A methionine on one of the target's helices sits in the middle of this binding site, with a histidine toward one edge and a short strand along the other. The target is an AMP-binding protein from Streptomyces, and our binder is a helical miniprotein of 66 residues. Every structure and binding effect here is computed, with nothing measured at the bench.

The target sequence is MSADQQQSLSHPVPRPAANAAPDAPAAREPERGAEPGAPGVAAPQPATEYLHVRLLEQARRAAGTLARQGVGPAERVAVLLPMSPESVAVTMACGRLDAVRVSLPVGAGAALLRERVRSSGAGVLVVADSCVHAGRIYPAKQLVERVLDGCPAVRSVIVVHQVARPVPWTPGRDLWWHEALATLEA

The binder starts as SSDLEVFEKALDQIAEMKKEGELTSEDIEYLEDVFEEFLEYLREEGDSDEFREYKEKFRKIFRKLR

Predicted starting complex, target first:
Amino acid sequence: MSADQQQSLSHPVPRPAANAAPDAPAAREPERGAEPGAPGVAAPQPATEYLHVRLLEQARRAAGTLARQGVGPAERVAVLLPMSPESVAVTMACGRLDAVRVSLPVGAGAALLRERVRSSGAGVLVVADSCVHAGRIYPAKQLVERVLDGCPAVRSVIVVHQVARPVPWTPGRDLWWHEALATLEA
Amino acid sequence: SSDLEVFEKALDQIAEMKKEGELTSEDIEYLEDVFEEFLEYLREEGDSDEFREYKEKFRKIFRKLR
Repeated sequence: MSADQQQSLSHPVPRPAANAAPDAPAAREPERGAEPGAPGVAAPQPATEYLHVRLLEQARRAAGTLARQGVGPAERVAVLLPMSPESVAVTMACGRLDAVRVSLPVGAGAALLRERVRSSGAGVLVVADSCVHAGRIYPAKQLVERVLDGCPAVRSVIVVHQVARPVPWTPGRDLWWHEALATLEA
Repeated sequence: SSDLEVFEKALDQIAEMKKEGELTSEDIEYLEDVFEEFLEYLREEGDSDEFREYKEKFRKIFRKLR
């Protein structure tokens, strides 16, 4: 959802990375009104209902997405995300698949990140485009792009909009979270 | 296959993350809030014995420092 889009090259800030993401972050906010919400015992208004309902649906769709990328029981998914609804959804998706979520440290430099990705045993990563860490922008996807040369086991990278900054992109390997989850396939 | 099973498996992953020191105090508070609302939602969906088991597991994982 968020994250949907036609997001064309609205704000193409050049980056050293060769590839810019084909879609800018979704302008469609996960917002307002009729979308987010989660029910409680005293079911509150739609916004709260959207959060819980969206998390269950996102987890189901994320599980399908991960399965299409080859994730099944006992397989590992490495996650470089700040705590967020998407991080919860990935955790729940791994639960549905009997897969294992392996957390990568937000804030890690390239050397540590490379070692943790290699040791994770994961073929699929779920990473923020960028995120705020310790008051600064942590360029998660850009760092992942640098370290993946040494991580040949990684076959897919699912990128989650967090800060909506331009990121390098490898077609065929990289997927936007919002697009992958929106593709509901039977 | 039920929402309670998904909840339980997610709690297992969170417990492992907490055990490995991968969660800050702020992360734990966020997760507790989200999962508490989830738990309340699930109270109306499961039988009382199954729900009680998941509630105890939730409390064990999110036990607050006192």

That methionine is the target's M92, and the binder's first helix rests V6 and A10 against it. The second helix lies across the target's M83 and reaches its H52. Each round makes one mutation in the parent sequence, meaning the best design so far.

We begin with A to V at position 10. Once this variant is adopted, the binder is predicted to bind far more loosely. Alanine packs against the target's M92, whereas valine yields no reliable bound structure. There may be room here for little more than a methyl group.

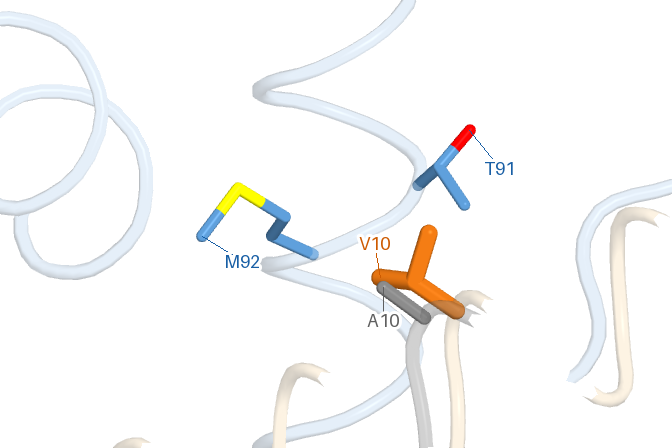
A to V at position 10, laid onto the earlier pose beside target T91 and M92, with the old side chain gray, the new one orange and the target's residues blue. In every panel, a dashed line is a polar contact in that particular model; the discussion ignores those that don't recur across predictions.

After K to R at position 9, the binder is predicted to bind tighter. Lysine lies against the target's G95 and forms a salt bridge with D98. Arginine keeps both contacts and also packs against D98, perhaps because its broad, flat tip offers more surface with the same charge. R9 joins the parent sequence.

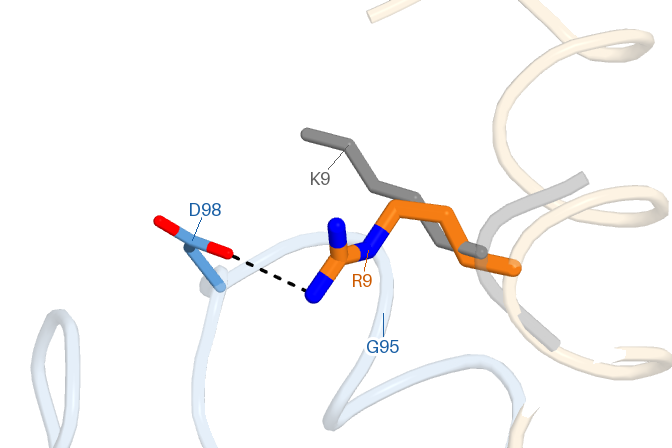
K to R at position 9, with target G95 and D98.

The modelled interface after Y to G at position 41 is plausibly as stable as before. The tyrosine, on the second helix, has no consistent partner, and glycine only grazes the target's H52. The binder's R9 loses its salt bridge and E37 its hold on H52, at no apparent cost. We keep the tyrosine.

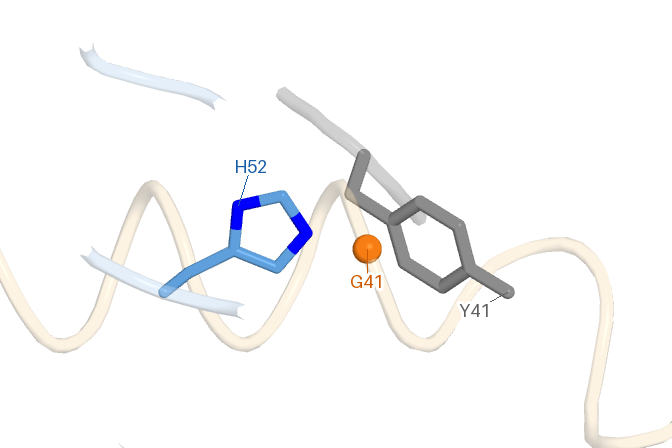
Y to G at position 41, with target H52.

With V to T at position 34, the modelled fit is far worse than that of the parent sequence. Both residues just brush the target's L55 and V88, so the contacts alone don't explain it. Trading a methyl for a hydroxyl may be costly in these greasy surroundings. Valine stays.

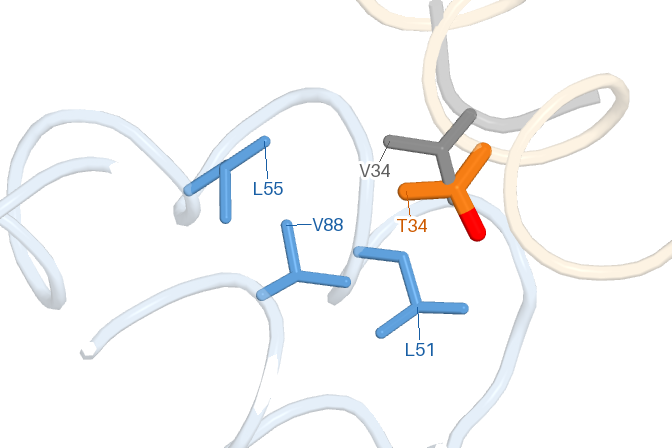
V to T at position 34, with target L51, L55 and V88.

Introduce Q to H at position 13 and what you get is a steep predicted decline in binding. Glutamine, on the first helix, rests against the target's T91, but with histidine the complex cannot be modelled with confidence. A rigid ring may be unable to follow the flexible amide into this spot, and we drop it.

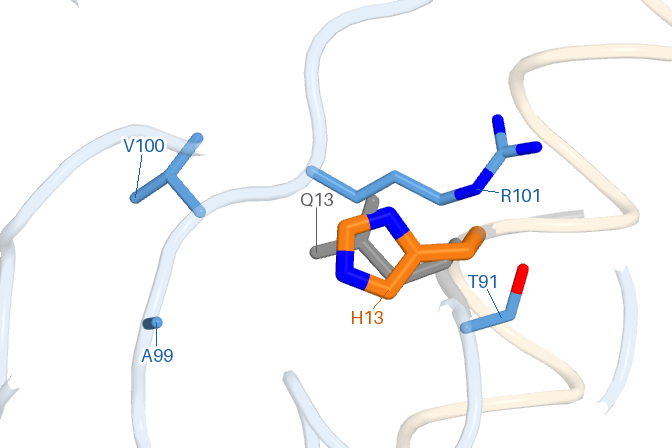
Q to H at position 13, with target T91, A99, V100 and R101.

The Y to L mutation at position 41 severely compromises predicted affinity. Leucine packs against the target's H52 and V53, where tyrosine has no lasting contact. Since glycine is tolerated, losing the ring is an unlikely cause, and extra contact evidently guarantees nothing. The parent sequence stands.

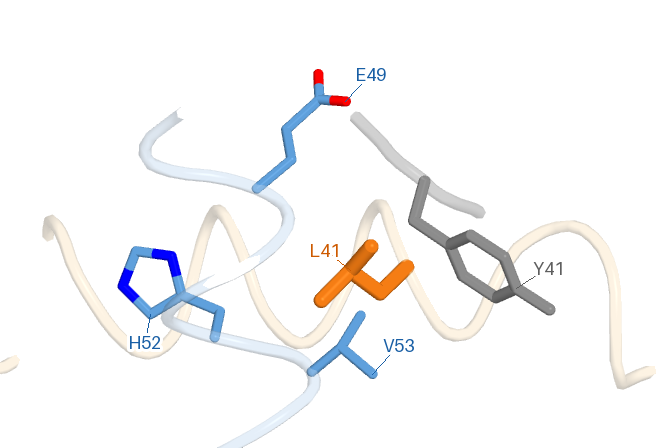
Y to L at position 41, with target E49, H52 and V53.

Once we adopt F to Y at position 35, the binder is expected to hold the target much more loosely. Phenylalanine lightly touches the target's V88, and tyrosine leaves no trustworthy pose. The added hydroxyl may be crowded or buried without a partner, so F35 remains.

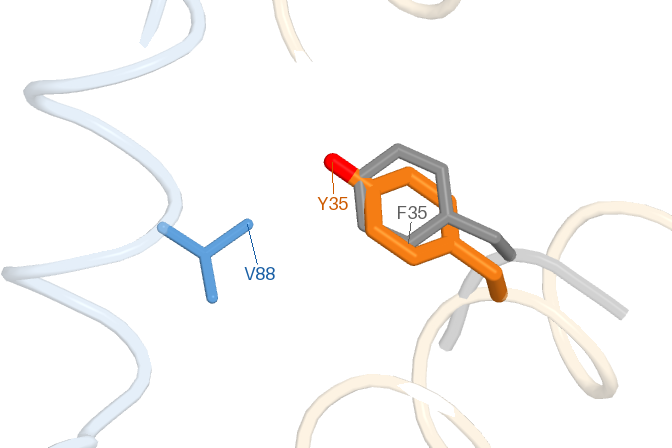
F to Y at position 35, with target V88.

After E to S at position 37, the binder is expected to bind as before. Serine still packs against the target's H52 but gives up glutamate's hydrogen bond to it. Meanwhile the binder's E20 gains a bond to the backbone of target S103, which may compensate. We stay with glutamate.

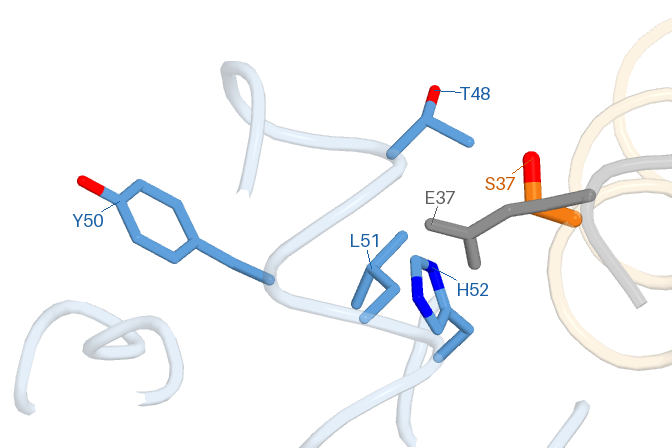
E to S at position 37, with target T48, Y50, L51 and H52.

The interface after E to R at position 20 is predicted to be far more stable. Glutamate, at the end of the first helix, only skims the target's S103. Arginine hydrogen-bonds to the backbone of target R101, presumably because it can donate to a carbonyl, as glutamate cannot. The binder's Q13 now also packs against C94, and its E22 bonds to the S103 backbone. We carry R20 forward alongside R9.

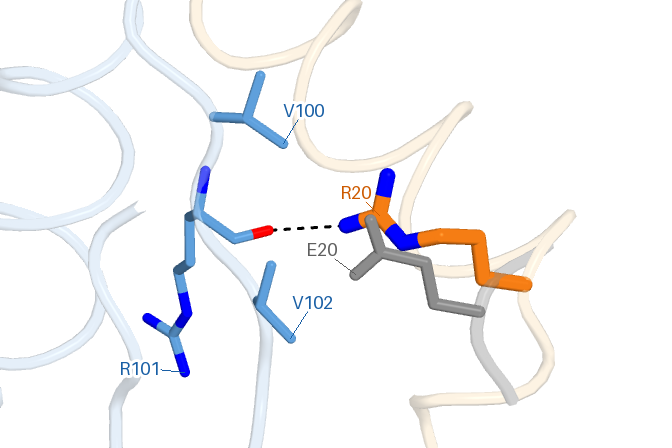
E to R at position 20, the old binder laid onto the new pose, with target V100, R101 and V102.

For L to V at position 42, computed binding falls well below that of the parent sequence. Neither residue makes regular contact with the target. The binder's E22 gains a hydrogen bond to S103, but E37 slips off L51 and F38 off H52. Valine, shorter and less suited to helices, may unsettle the second helix, and we keep leucine.

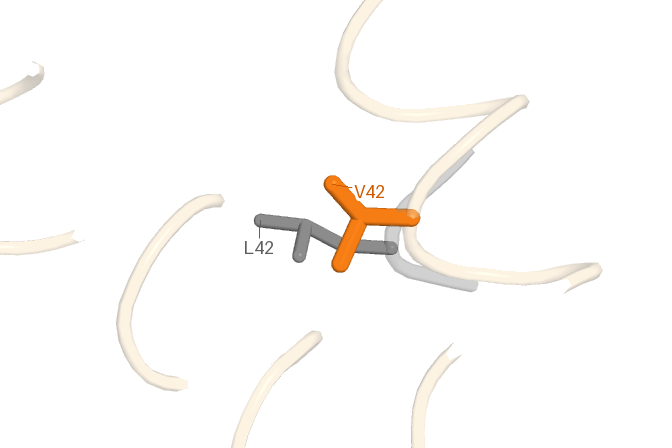
L to V at position 42, the old binder laid onto the new pose, with no target residue close enough to draw.

Introduce K to M at position 55 and you get no real shift in predicted binding. This position is on the third helix, and neither side chain engages the target, which probably explains the indifference. Lysine stays.

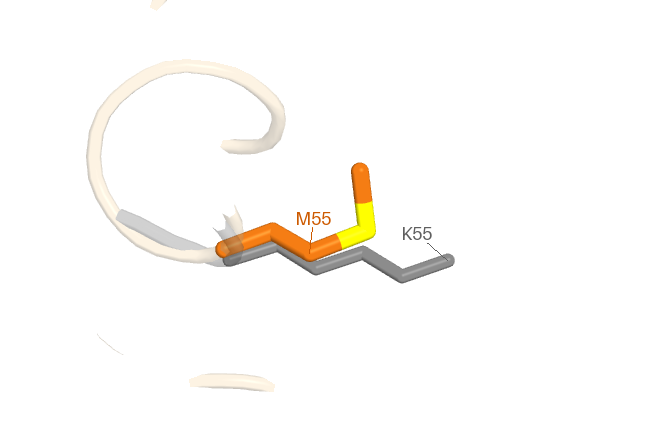
K to M at position 55, with no target residue close enough to draw.

The V to T mutation at position 34, now made with R20 present, compromises predicted affinity, though less severely than before. Valine here packs against the target's L51 and V88, while threonine keeps only V88. The binder's F38 picks up L55, and F7 loses H52. This patch again seems to prefer a nonpolar side chain, so valine remains.

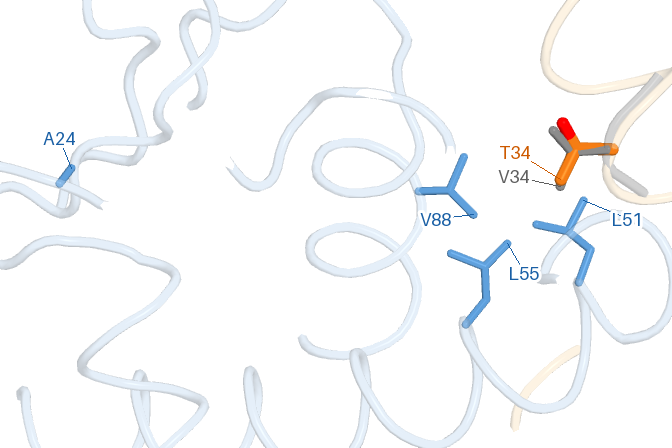
V to T at position 34, with target A24, L51, L55 and V88.

Once Y to W at position 30 is in place, the binder is predicted to bind far more weakly. Tyrosine spreads across the target's M83, S84 and V88, but tryptophan gives no credible docked structure. Its double ring is probably too bulky, and we discard it.

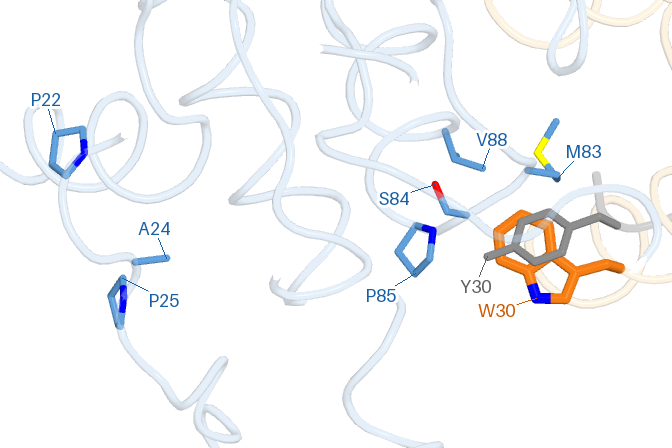
Y to W at position 30, with target residues including M83, S84, P85 and V88.

After F to Y at position 38, the binder is expected to bind much more loosely. Phenylalanine packs against the target's H52. Tyrosine meets L56 and M92 instead, and the binder's F7 loses all three. The new ring seems to displace its neighbour, a loss that an added bond from binder E22 to S103 does not offset. We retain F38.

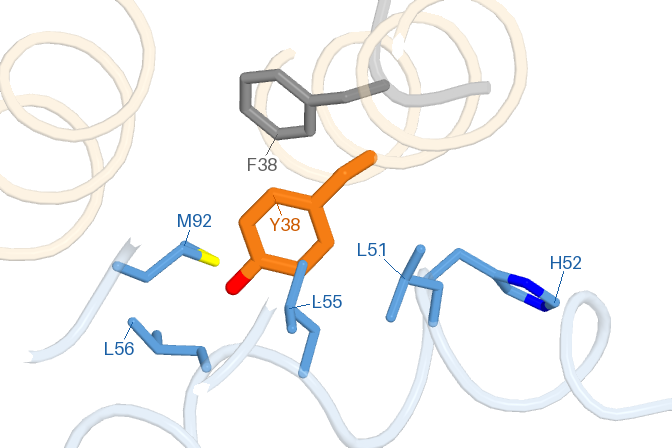
F to Y at position 38, with target L51, H52, L55, L56 and M92.

The modelled interface after E to N at position 22 is plausibly far less stable. From the loop between the first two helices, glutamate packs against the target's V102 and S103 and bonds to the S103 backbone. Asparagine, shorter and neutral, keeps only the packing on S103, and the binder's R20 loses its bond to R101 too. The two may anchor this end together, and E22 stays.

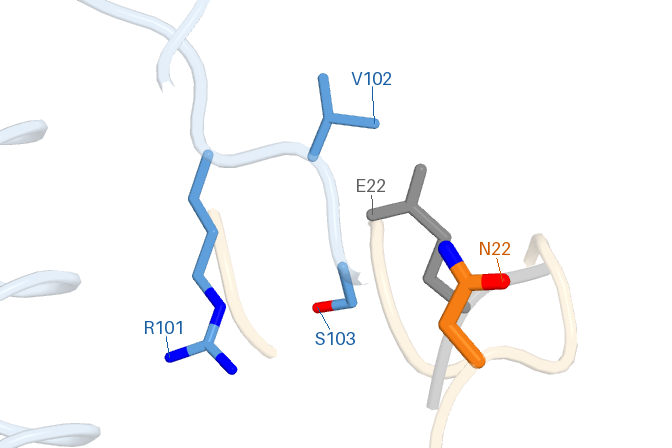
E to N at position 22, with target R101, V102 and S103.

With Q to E at position 13, expected binding is far poorer than for the parent sequence. Glutamine packs against the target's T91 and C94 and bonds to the backbone of A99 and R101. Glutamate keeps only T91, and the binder's R20 and E22 lose their backbone bonds as well. An amide both donates and accepts hydrogen bonds, while a carboxylate only accepts. Together with the histidine result, this suggests that shape and bonding pattern both matter, so we keep glutamine.

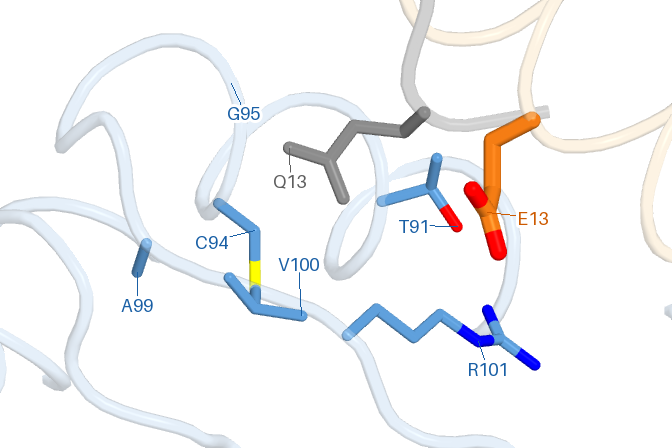
Q to E at position 13, with target T91, C94, G95, A99, V100 and R101.

Introduce L to M at position 31 and predicted binding hardly moves. Both pack against the target's M83, as we might expect of similarly sized nonpolar side chains. The binder's E37 loses touch with L51 without evident penalty. Leucine remains.

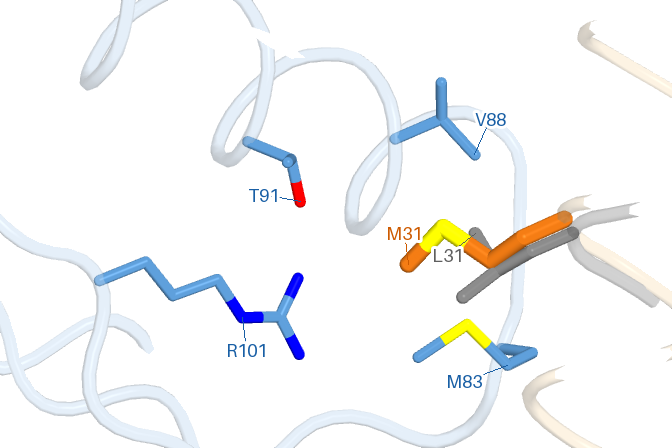
L to M at position 31, with target M83, V88, T91 and R101.

The E to I mutation at position 22 sharply compromises predicted affinity. Isoleucine cannot make glutamate's hydrogen bond and scarcely reaches the target's S103. The binder shifts, with V6 leaving L56, F7 leaving H52, and Q13 losing its bond to R101. As with asparagine, glutamate's reach and charge seem to be missed, and we set the variant aside.

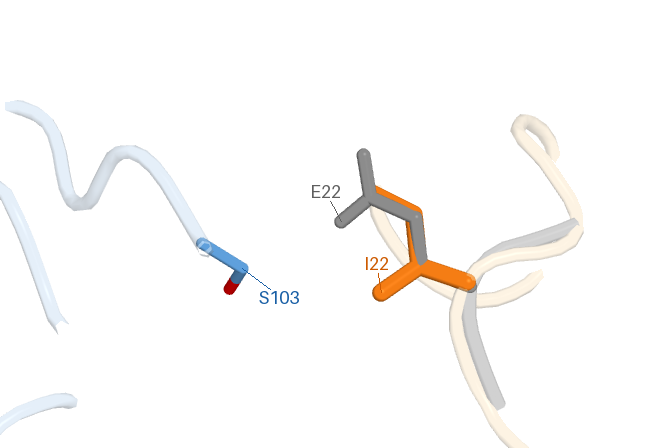
E to I at position 22, the old binder laid onto the new pose, with target S103.

Our best design therefore carries K to R at position 9 and E to R at position 20. Its interface is modelled with confidence, and it is predicted to bind far better than the starting design.

Its sequence is SSDLEVFERALDQIAEMKKRGELTSEDIEYLEDVFEEFLEYLREEGDSDEFREYKEKFRKIFRKLR

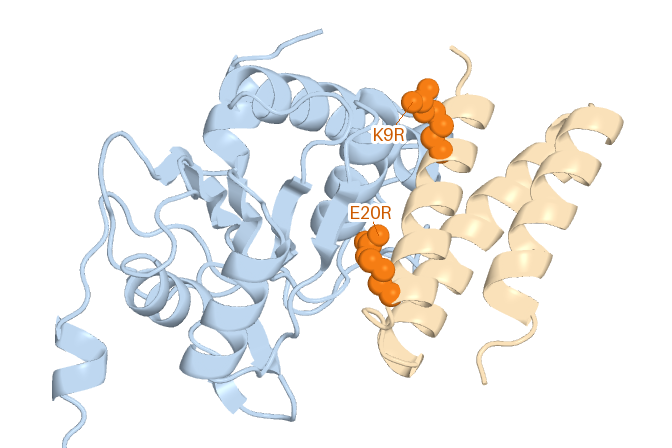
The final complex, target in pale blue and binder in pale orange, with the side chains that differ from the start as orange spheres.

So what does this target want? Along its strand, the predictions favor polar side chains that reach the backbone: the binder's Q13 to A99 and R101, R20 to R101, and E22 to S103. Nearby, they favor arginine over lysine at position 9, facing the target's D98.

Over the target's helices, they favor closely fitted, largely nonpolar packing. That means a small A10 on M92, F7 and F38 around H52, V34 and F35 on V88, and Y30 beside M83, where position 31 takes leucine or methionine. Binder positions 37 and 55 show some latitude, while position 41 tolerates glycine but not leucine. The predictions argue against added bulk at 10 or 30, hydroxyls at 34, 35 or 38, valine at 42, and the replacements tried for Q13 and E22, whose backbone bonds appear to hold the strand end of the interface together.